Interviewer: The target is a DUF1330 domain-containing protein from Pseudomonadota: MSAFVVALARIDINNRNLQTYIKKSEKLAEEYGGQYIIRGPSDTIIEGDYLIDRSLVVLEFTTLAKAESFFFSDSYQKEIKPLRAGTGIYDVAIYEAP

The starting binder is a 126-residue nanobody: QVQLQESGGGLVQAGGSLRLSCAASGGTLSTYTVAWFRQAPGKAREFAAGILWSTGRTDYEDSVKGRFTISRDNAKNTMYLQMNSLKPEDTAVYYCAASTVNSLYYARNENFLDYWGKGTQVTVSS

Folding the sequences together gives this model.
């Protein structure tokens, strides 16, 4: 069953630590077979204000186990995730497709 | 590892057209976000247009929207920039660049572009 790491974030893309985080996290995600299918701000806001000024990330893995192995890996948790500290506001969850 | 080479620059009168090419070698562009940046004399290098190679989705700086069209040819491993209705303010060195980060949004910032061509001069006379 496909699984998705989904994030909504308010970020400053000009922050150098965030830029490093983005590059390193993408490389690690690819090593676990992850594929980014959405990355960026909304194209059109239909209703509500919550999504204004937020970027959406949808990172797809072939299984829930791979998504969780990536997210909870020592490489992500100890080396990569700290790079985004203080760079924005993040809401992150993992979803499994039916 | 991927190497980029621009071509097609030159001198053109205002209102004219040019087509720039960016040929890639040493690797396929299939997993890259690829973009054109330009640097006018005395100015910072700025994003002009980008394409997400896998989907063909494009993005443009506001000043070139409707006049410039970015496209790709998978078979030739080549990106193009069709520039129409050229203005003197379009005069710049045009750079082809590629990012391993799969995002048009990030590719607007030159710090995400990992590979750069040497540039091709475009001069628009009045």
């Amino acid at each position: 069953m496909s699984a998705f790491v989904v994030a909504l974030a308010r970020i400053d893309i000009n922050n150098r630590n965030l830029q490093t985080y983005i590059k390193k996290s993408e490389k690690l995600a690819e090593e676990y077979g992850g594929q980014y299918i959405i990355r960026g701000p909304s194209d059109t806001i239909i209703e509500g204000d919550y999504l204004i000024d937020r970027s959406l990330v949808v990172l797809e893995f072939t299984t829930l186990a791979k998504a969780e192995s990536f997210f909870f890996s020592d490489s992500y948790q100890k080396e990569i995730k700290p790079l985004r500290a203080g760079t924005g506001i993040y809401d992150v969850a993992i979803y499994e497709a039916p | 590892q991927v190497q980029l080479q621009e071509s097609g620059g030159g001198l053109v009168q205002a209102g004219g057209s040019l087509r720039l090419s960016c040929a890639a070698s040493g690797g396929t562009l299939s997993t890259y976000t690829v973009a054109w940046f330009r640097q006018a004399p005395g100015k910072a290098r700025e994003f002009a247009a980008g394409i997400l190679w896998s989907t063909g989705r494009t993005d443009y700086e506001d000043s070139v929207k409707g006049r410039f069209t970015i496209s790709r040819d998978n078979a030739k491993n080549t990106m193009y920039l069709q520039m129409n209705s050229l203005k003197p303010e379009d005069t710049a060195v045009y750079y082809c660049a590629a990012s391993t980060v799969n995002s048009l949004y990030y590719a607007r910032n030159e710090n995400f572009l990992d590979y750069w061509g040497k540039g091709t001069q475009v001069t628009v006379s009045s």

Where do they meet?

Designer: Numbering each chain sequentially, the binder's CDR3 loop lies across the target's helical Gln19, Ile22, Lys23 and Glu26, its strand residues Arg39 and Gly40, and its loop residues Ile13, Asn14 and Pro41. Every structure and outcome here is a computed prediction, with no binding measurements behind it.

Interviewer: The first trial is p.Tyr105Val/p.Asn109Met/p.Asn111Ser/p.Phe112Ile. On the target, Tyr105 touches Gly40 and Pro41, the asparagines hydrogen-bond to Asn14 and Lys23 respectively, and Phe112 covers Ile13, Gln19, Ile22 and Lys23. Is binding gained or reduced?

Designer: Greatly reduced, in the prediction, and no reliable pose emerges. Removing two aromatic rings may strip away too much packing, but no single mutation can be blamed.

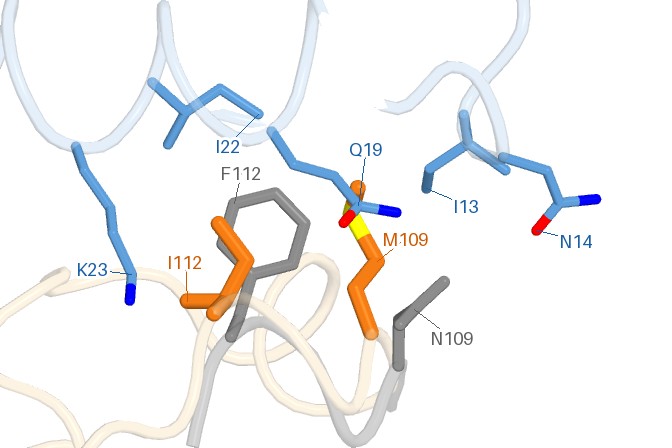
Close-up of p.Phe112Ile and p.Asn109Met near target Ile13, Asn14 and Ile22, with old side chains gray, new ones orange and target residues blue. Here and below, any dashes link polar atoms that lie close in one sampled model; the description keeps to bonds found in a majority of the models.

Interviewer: Thr100 only grazes the target's Glu26 and Glu30. I need something at least as good as the starting design. Does p.Thr100Pro clear that bar?

Designer: It is predicted to roughly match it, so the start stays. Proline still brushes Glu26. The binder's Ser103 trades packing on Arg39 for a backbone hydrogen bond, and Tyr105 leaves Gly40. These small shifts may cancel out.

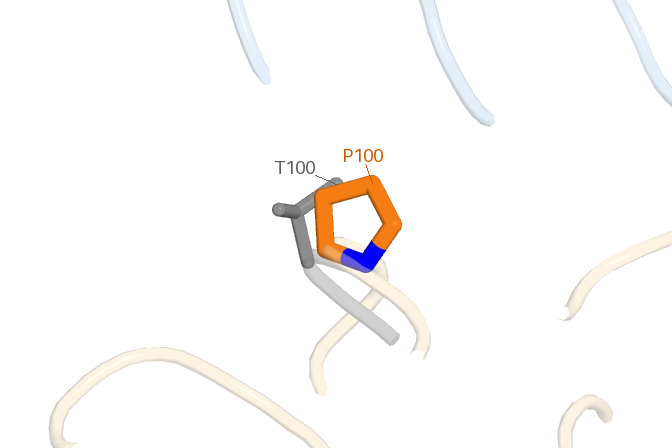
Close-up of p.Thr100Pro, with no target residue near enough to draw.

Interviewer: Tell me whether p.Phe112Arg, replacing the ring over the target's Ile13, Gln19, Ile22 and Lys23, gains or loses affinity.

Designer: It loses much of its predicted affinity and has no dependable pose. A positive charge probably suits neither the greasy isoleucines nor the like-charged lysine.

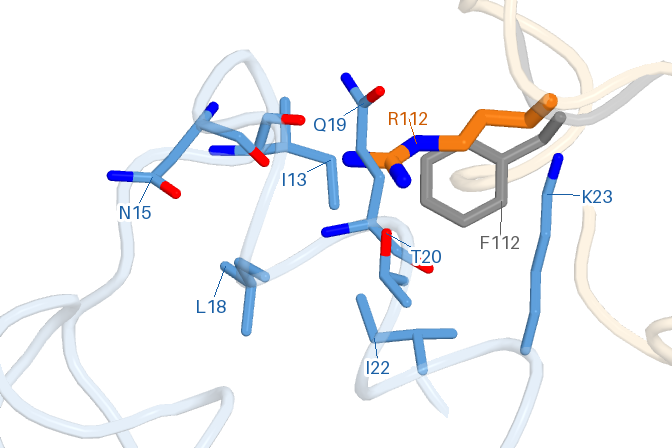
p.Phe112Arg overlaid on the earlier pose, near target Ile13, Ile22 and Lys23.

Interviewer: Ser103 rests on the target's Arg39, Tyr105 on Gly40 and Pro41, and Asn109 and Asn111 bond to Asn14 and Lys23. Should p.Ser103Ala/p.Tyr105Arg/p.Asn109Asp/p.Asn111Gly go into affinity maturation?

Designer: No, it seems to undermine modelled binding badly, leaving the placement uncertain. Arginine at 105 could clash electrostatically with Arg39, though the four effects can't be separated.

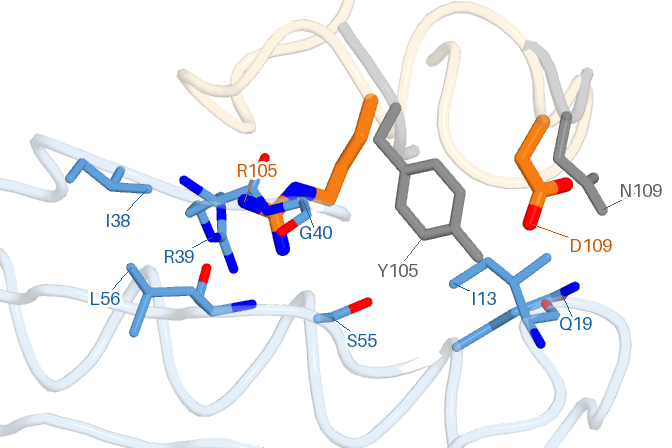
p.Tyr105Arg and p.Asn109Asp overlaid on the earlier pose, near target Ile13, Arg39 and Gly40.

Interviewer: Val101 sits against the target's Ile22, Lys23 and Glu26, and Ser103 against Arg39. Would I regret ordering p.Val101Ser/p.Ser103Gly?

Designer: Probably; predicted binding gets far worse, with no convincing complex. Serine gives up nonpolar surface and glycine may loosen the loop. Either could matter.

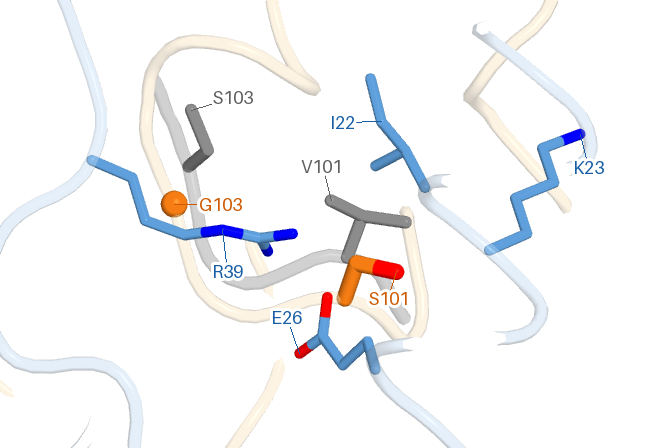
p.Val101Ser and p.Ser103Gly overlaid on the earlier pose, near target Ile22, Glu26 and Arg39.

Interviewer: Val101 and Phe112 share the target's Ile22 and Lys23. After p.Val101Leu/p.Phe112Asn, does the binder attach better?

Designer: No, it is expected to attach far less well, and finds no settled position. I suspect polar asparagine covers that hydrophobic patch poorly, but it isn't tested alone.

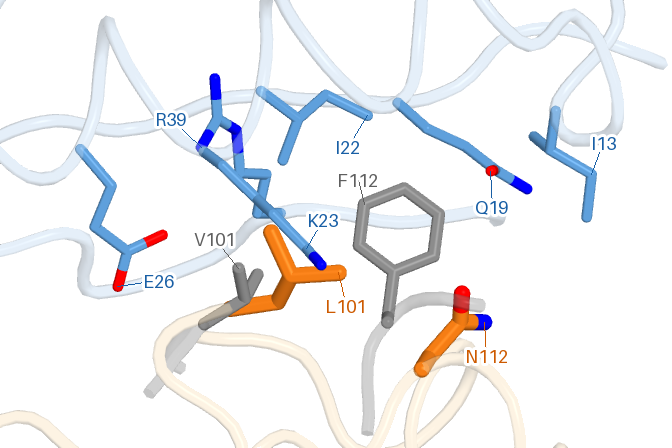
p.Val101Leu and p.Phe112Asn near target Ile13, Ile22 and Lys23.

Interviewer: Take p.Val101Leu/p.Tyr106Phe/p.Asn111Gly/p.Phe112Leu. Val101 and Phe112 lie on the target's helix, Tyr106 touches Ile13, Ile22 and Arg39, and Asn111 makes a backbone hydrogen bond with Lys23. Is binding gained or reduced?

Designer: Gained, by the prediction, and this becomes the best design so far. Leu101 meets Ile22 and Glu26, Leu112 meets Gln19, Ile22 and Lys23, and Phe106 and Gly111 keep their predecessors' contacts. The binder's Asn102 loses its bond to Glu26, and Ser103 comes off Arg39. The nonpolar side chains may fit together better around Ile22, but the credit belongs to the set.

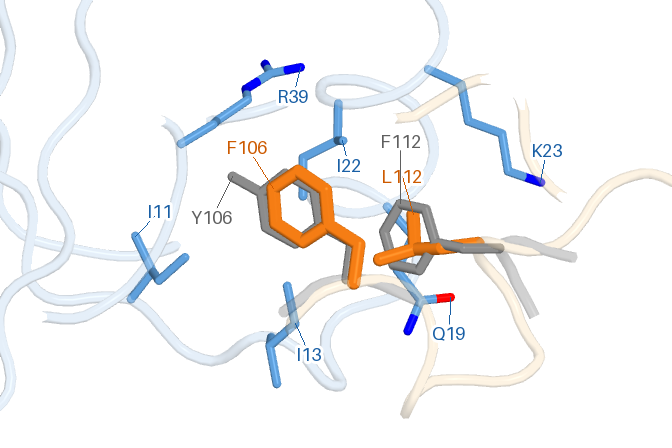
p.Phe112Leu and p.Tyr106Phe near target Ile13, Ile22 and Arg39.

Interviewer: Now Thr100 skims the target's Glu26, Leu101 and Phe106 flank Ile22, and Tyr105 touches Ile13, Gly40 and Pro41. Does p.Thr100Val/p.Leu101Trp/p.Tyr105Met/p.Phe106Pro at least equal the best design so far?

Designer: No, its predicted binding falls far short, without a trustworthy pose. Tryptophan may crowd the helix, while proline both removes a ring and constrains the backbone.

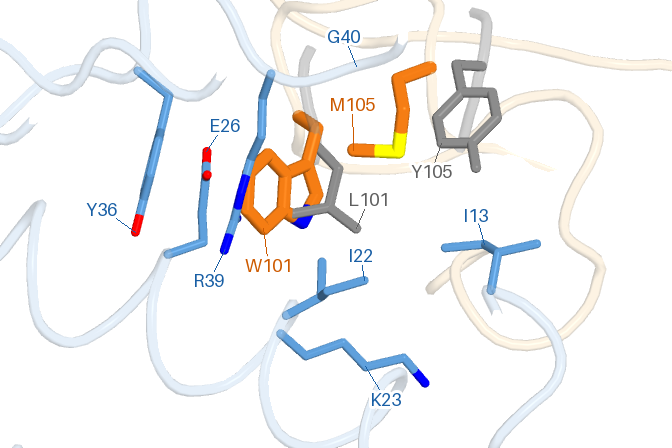
p.Leu101Trp and p.Tyr105Met overlaid on the earlier pose, near target Ile22, Glu26 and Gly40.

Interviewer: Gly111 offers just a backbone hydrogen bond with the target's Lys23. Does p.Gly111Asp gain or lose affinity?

Designer: It loses predicted affinity. Yet aspartate keeps that bond, forms a salt bridge with Arg16 and touches Gln19, so the contacts don't explain it. Perhaps the loop benefits from glycine's backbone freedom, or the charge is costly to pull from water.

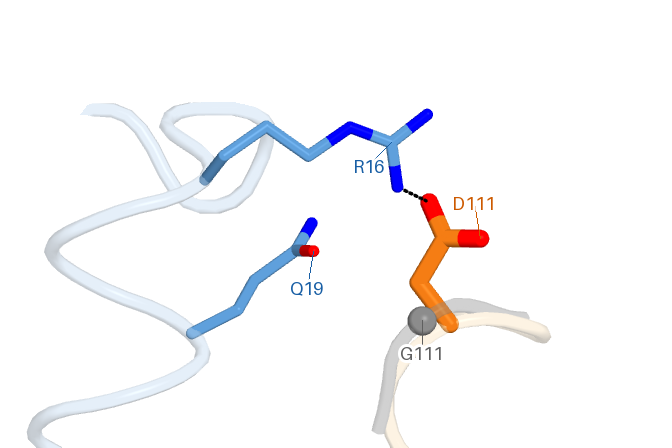
p.Gly111Asp near target Arg16 and Gln19.

Interviewer: Tyr105 and Phe106 share the target's Ile13, while Gly111 and Leu112 both meet Lys23. Does p.Tyr105Leu/p.Phe106Leu/p.Gly111Asn/p.Leu112Phe belong in affinity maturation?

Designer: No, computed binding drops sharply and the pose is unreliable. Positions 111 and 112 merely revert, so I suspect the loss of two neighbouring rings, though this trial can't establish that.

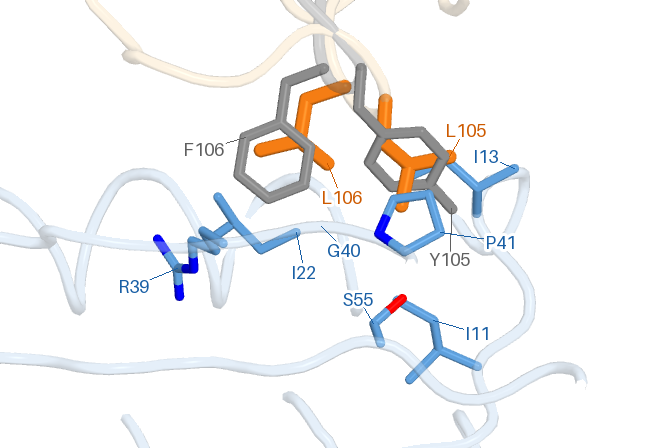
p.Tyr105Leu and p.Phe106Leu near target Ile13, Arg39 and Pro41.

Interviewer: Would I regret p.Leu112Phe alone? Leucine currently lies against the target's Gln19, Ile22 and Lys23.

Designer: Probably; predicted binding gets worse. Phenylalanine keeps those partners and adds Ile13, so touching more isn't enough. Leucine's smaller, branched shape may simply fit better in this version of the loop.

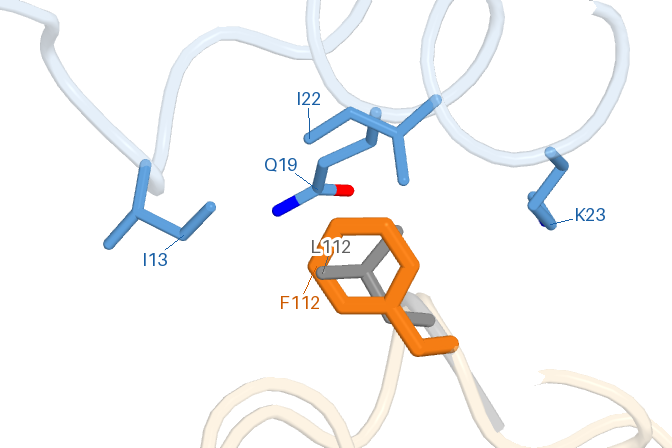
p.Leu112Phe near target Ile13, Gln19, Ile22 and Lys23.

Interviewer: And with only p.Tyr105Leu, at the residue covering the target's Ile13, Gly40 and Pro41, does it attach better?

Designer: No, far less well in the model, with no credible pose. This isolates Tyr105. A flat ring can lie closely against glycine and proline, which leucine probably can't mimic. The hydroxyl may also contribute.

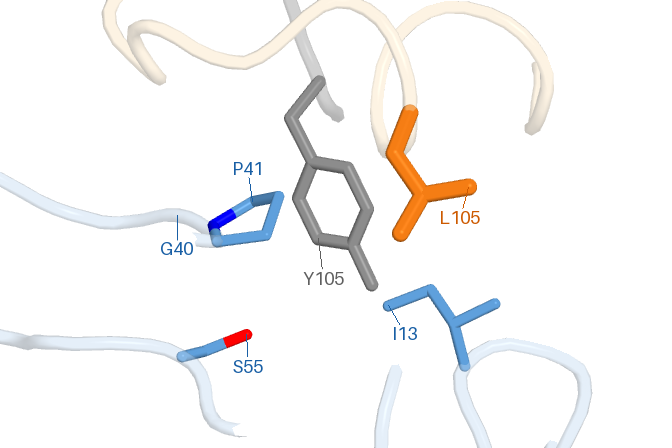
p.Tyr105Leu near target Ile13, Gly40 and Pro41.

Interviewer: Arg57, in the binder's CDR2, forms a salt bridge with the target's Asp43. Tyr105, Phe106 and Leu112 cover the patch around Ile13 and Ile22. Is binding gained or reduced with p.Arg57Ala/p.Tyr105Phe/p.Phe106Ser/p.Leu112Ala?

Designer: Heavily reduced, as predicted binding goes, and the placement is unresolved. Shrinking 106 and 112 probably leaves Ile22 exposed. Amid these changes, we can't judge phenylalanine at 105.

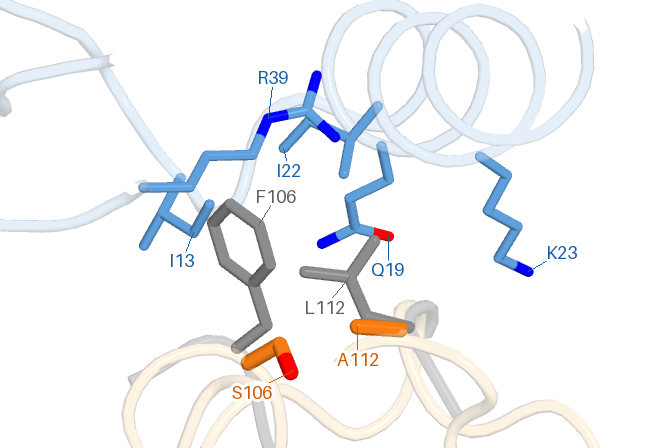
p.Leu112Ala and p.Phe106Ser overlaid on the earlier pose, near target Ile13, Ile22 and Arg39.

Interviewer: Asn109 now makes only glancing contact with the target's Ile13, Asn14 and Gln19. Is p.Asn109Tyr at least as good as the best design so far?

Designer: Yes, it is predicted to surpass it, and is carried forward. Tyrosine settles against Ile13 and Asn14, probably extending the hydrophobic cover. The binder's Arg57 loses its salt bridge, which therefore looks dispensable.

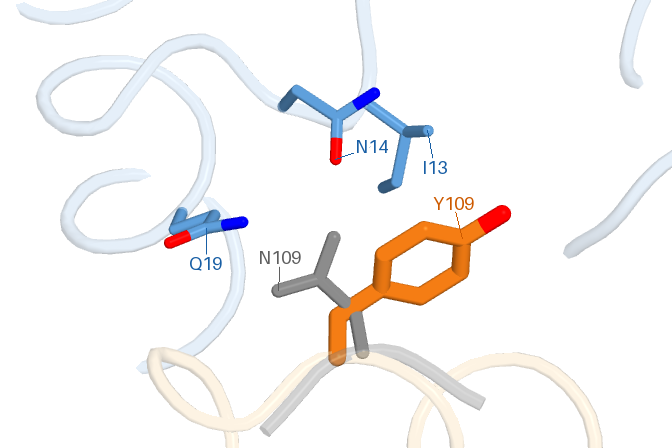
p.Asn109Tyr near target Ile13, Asn14 and Gln19.

Interviewer: Leu52 in CDR2 has no lasting target contact. Leu101 touches Ile22, Lys23 and Glu26; Phe106 touches Ile13, Ile22 and Arg39; Tyr109 touches Ile13 and Asn14. Tell me whether p.Leu52Ile/p.Leu101Val/p.Phe106Tyr/p.Tyr109Asn gains or loses affinity.

Designer: It loses a great deal of predicted affinity. Ile52 stays clear, Val101 misses Glu26, Tyr106 keeps the same partners, and Asn109 hydrogen-bonds to Asn14 and Gln19. The binder's Ser103 also bonds to Arg39's backbone, and Leu112 reaches Ile13. Apparently these additions can't offset reversing three earlier mutations.

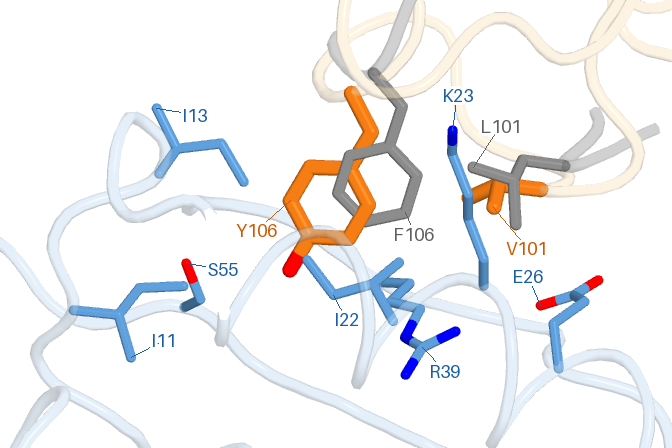
p.Phe106Tyr and p.Leu101Val near target Ile13, Ile22 and Glu26.

Interviewer: Should p.Leu101Tyr go into affinity maturation? Leucine spans the target's Ile22, Lys23 and Glu26.

Designer: No, it severely undermines modelled binding. Tyrosine retains only Glu26, and the binder's Phe106 slips off Ile13. The ring is probably too bulky here and displaces the loop.

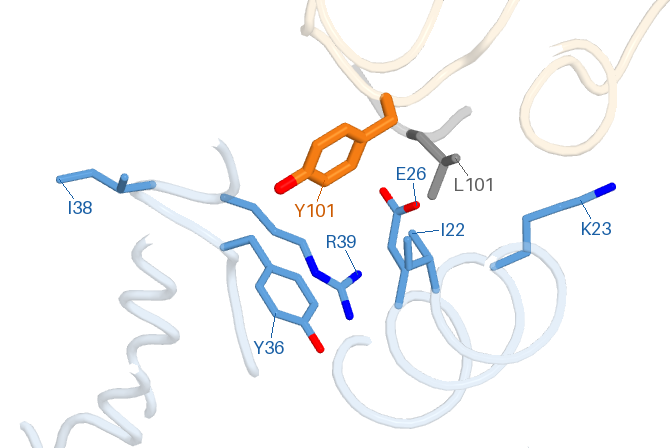
p.Leu101Tyr near target Ile22, Lys23 and Glu26.

Interviewer: Thr100 hardly reaches the target's Glu26, and Asn102 has no consistent partner. Would I regret ordering p.Thr100Pro/p.Asn102Ser?

Designer: No, it improves predicted binding and becomes the best design so far. Ser102 makes both backbone and side-chain hydrogen bonds with Glu26, which Pro100 just brushes. Ser103 bonds to Arg39's backbone, while Leu101 leaves Ile22. Proline alone was neutral in the starting design, so serine's short hydroxyl meeting the carboxylate is the likelier cause, though the two may cooperate.

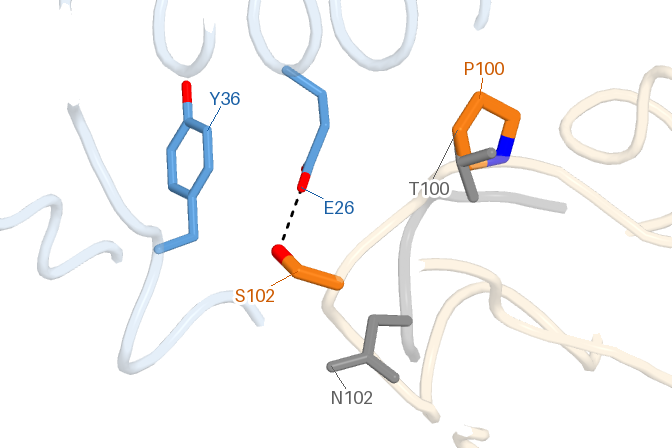
p.Asn102Ser and p.Thr100Pro near target Glu26 and Tyr36.

Interviewer: With Ser102 bonded to the target's Glu26, and Phe106 on Ile13, Ile22 and Arg39, does p.Ser102Ile/p.Phe106Leu make it attach better?

Designer: No, it is expected to attach much less well, with no clear pose. Isoleucine has no hydroxyl for Glu26, and leucine may not span the ring's partners. Their shares are unknown.

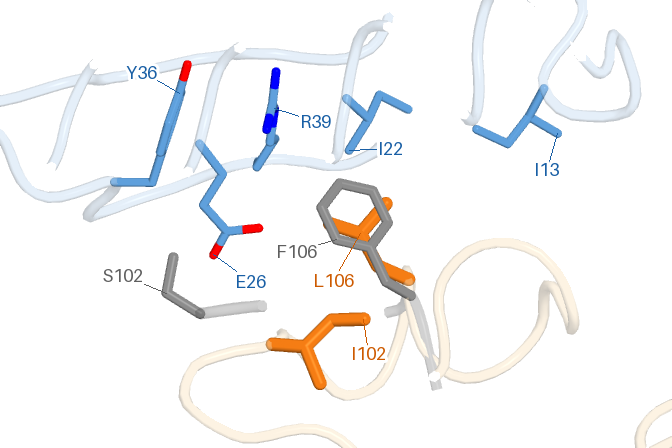
p.Phe106Leu and p.Ser102Ile near target Ile22, Glu26 and Arg39.

Interviewer: Which design comes out best overall?

Designer: The one carrying p.Thr100Pro/p.Val101Leu/p.Asn102Ser/p.Tyr106Phe/p.Asn109Tyr/p.Asn111Gly/p.Phe112Leu, with a confidently modelled interface and far better predicted binding than the start: QVQLQESGGGLVQAGGSLRLSCAASGGTLSTYTVAWFRQAPGKAREFAAGILWSTGRTDYEDSVKGRFTISRDNAKNTMYLQMNSLKPEDTAVYYCAASPLSSLYFARYEGLLDYWGKGTQVTVSS

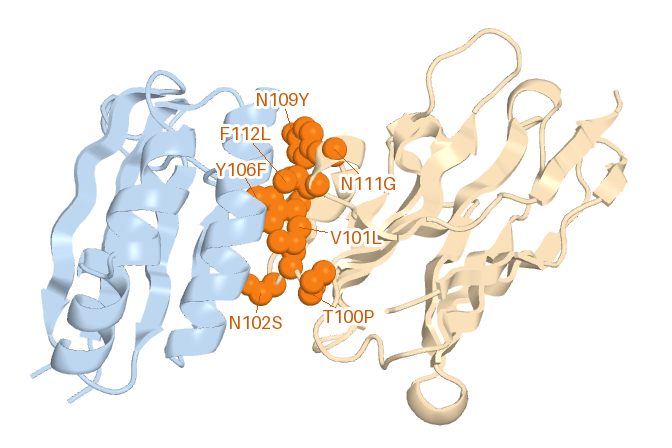
The whole final complex, target pale blue and binder pale orange, with side chains that differ from the start as orange spheres.

Interviewer: So what does this target want from a binder?

Designer: The predictions favor hydrophobic cover over the target's Ile13 and Ile22. On the binder, that means Tyr105 across Ile13, Gly40 and Pro41, an aromatic ring at 106 reaching both isoleucines and Arg39, and Tyr109 on Ile13. Against the helix, they favor medium-sized aliphatic side chains, with leucine at 101 and 112.

Polar contacts frame that patch: Ser102 to the target's Glu26, Ser103 to Arg39's backbone, and Gly111's backbone and Asp114's salt bridge to Lys23, though Asp114 is never varied.

They disfavor arginine at 112, tyrosine at 101, leucine at 105 and aspartate at 111, and every combination that removes the ring at 106 fares badly. Extra contacts alone are a poor guide; the predictions seem to favor side chains whose size and shape fit the patch.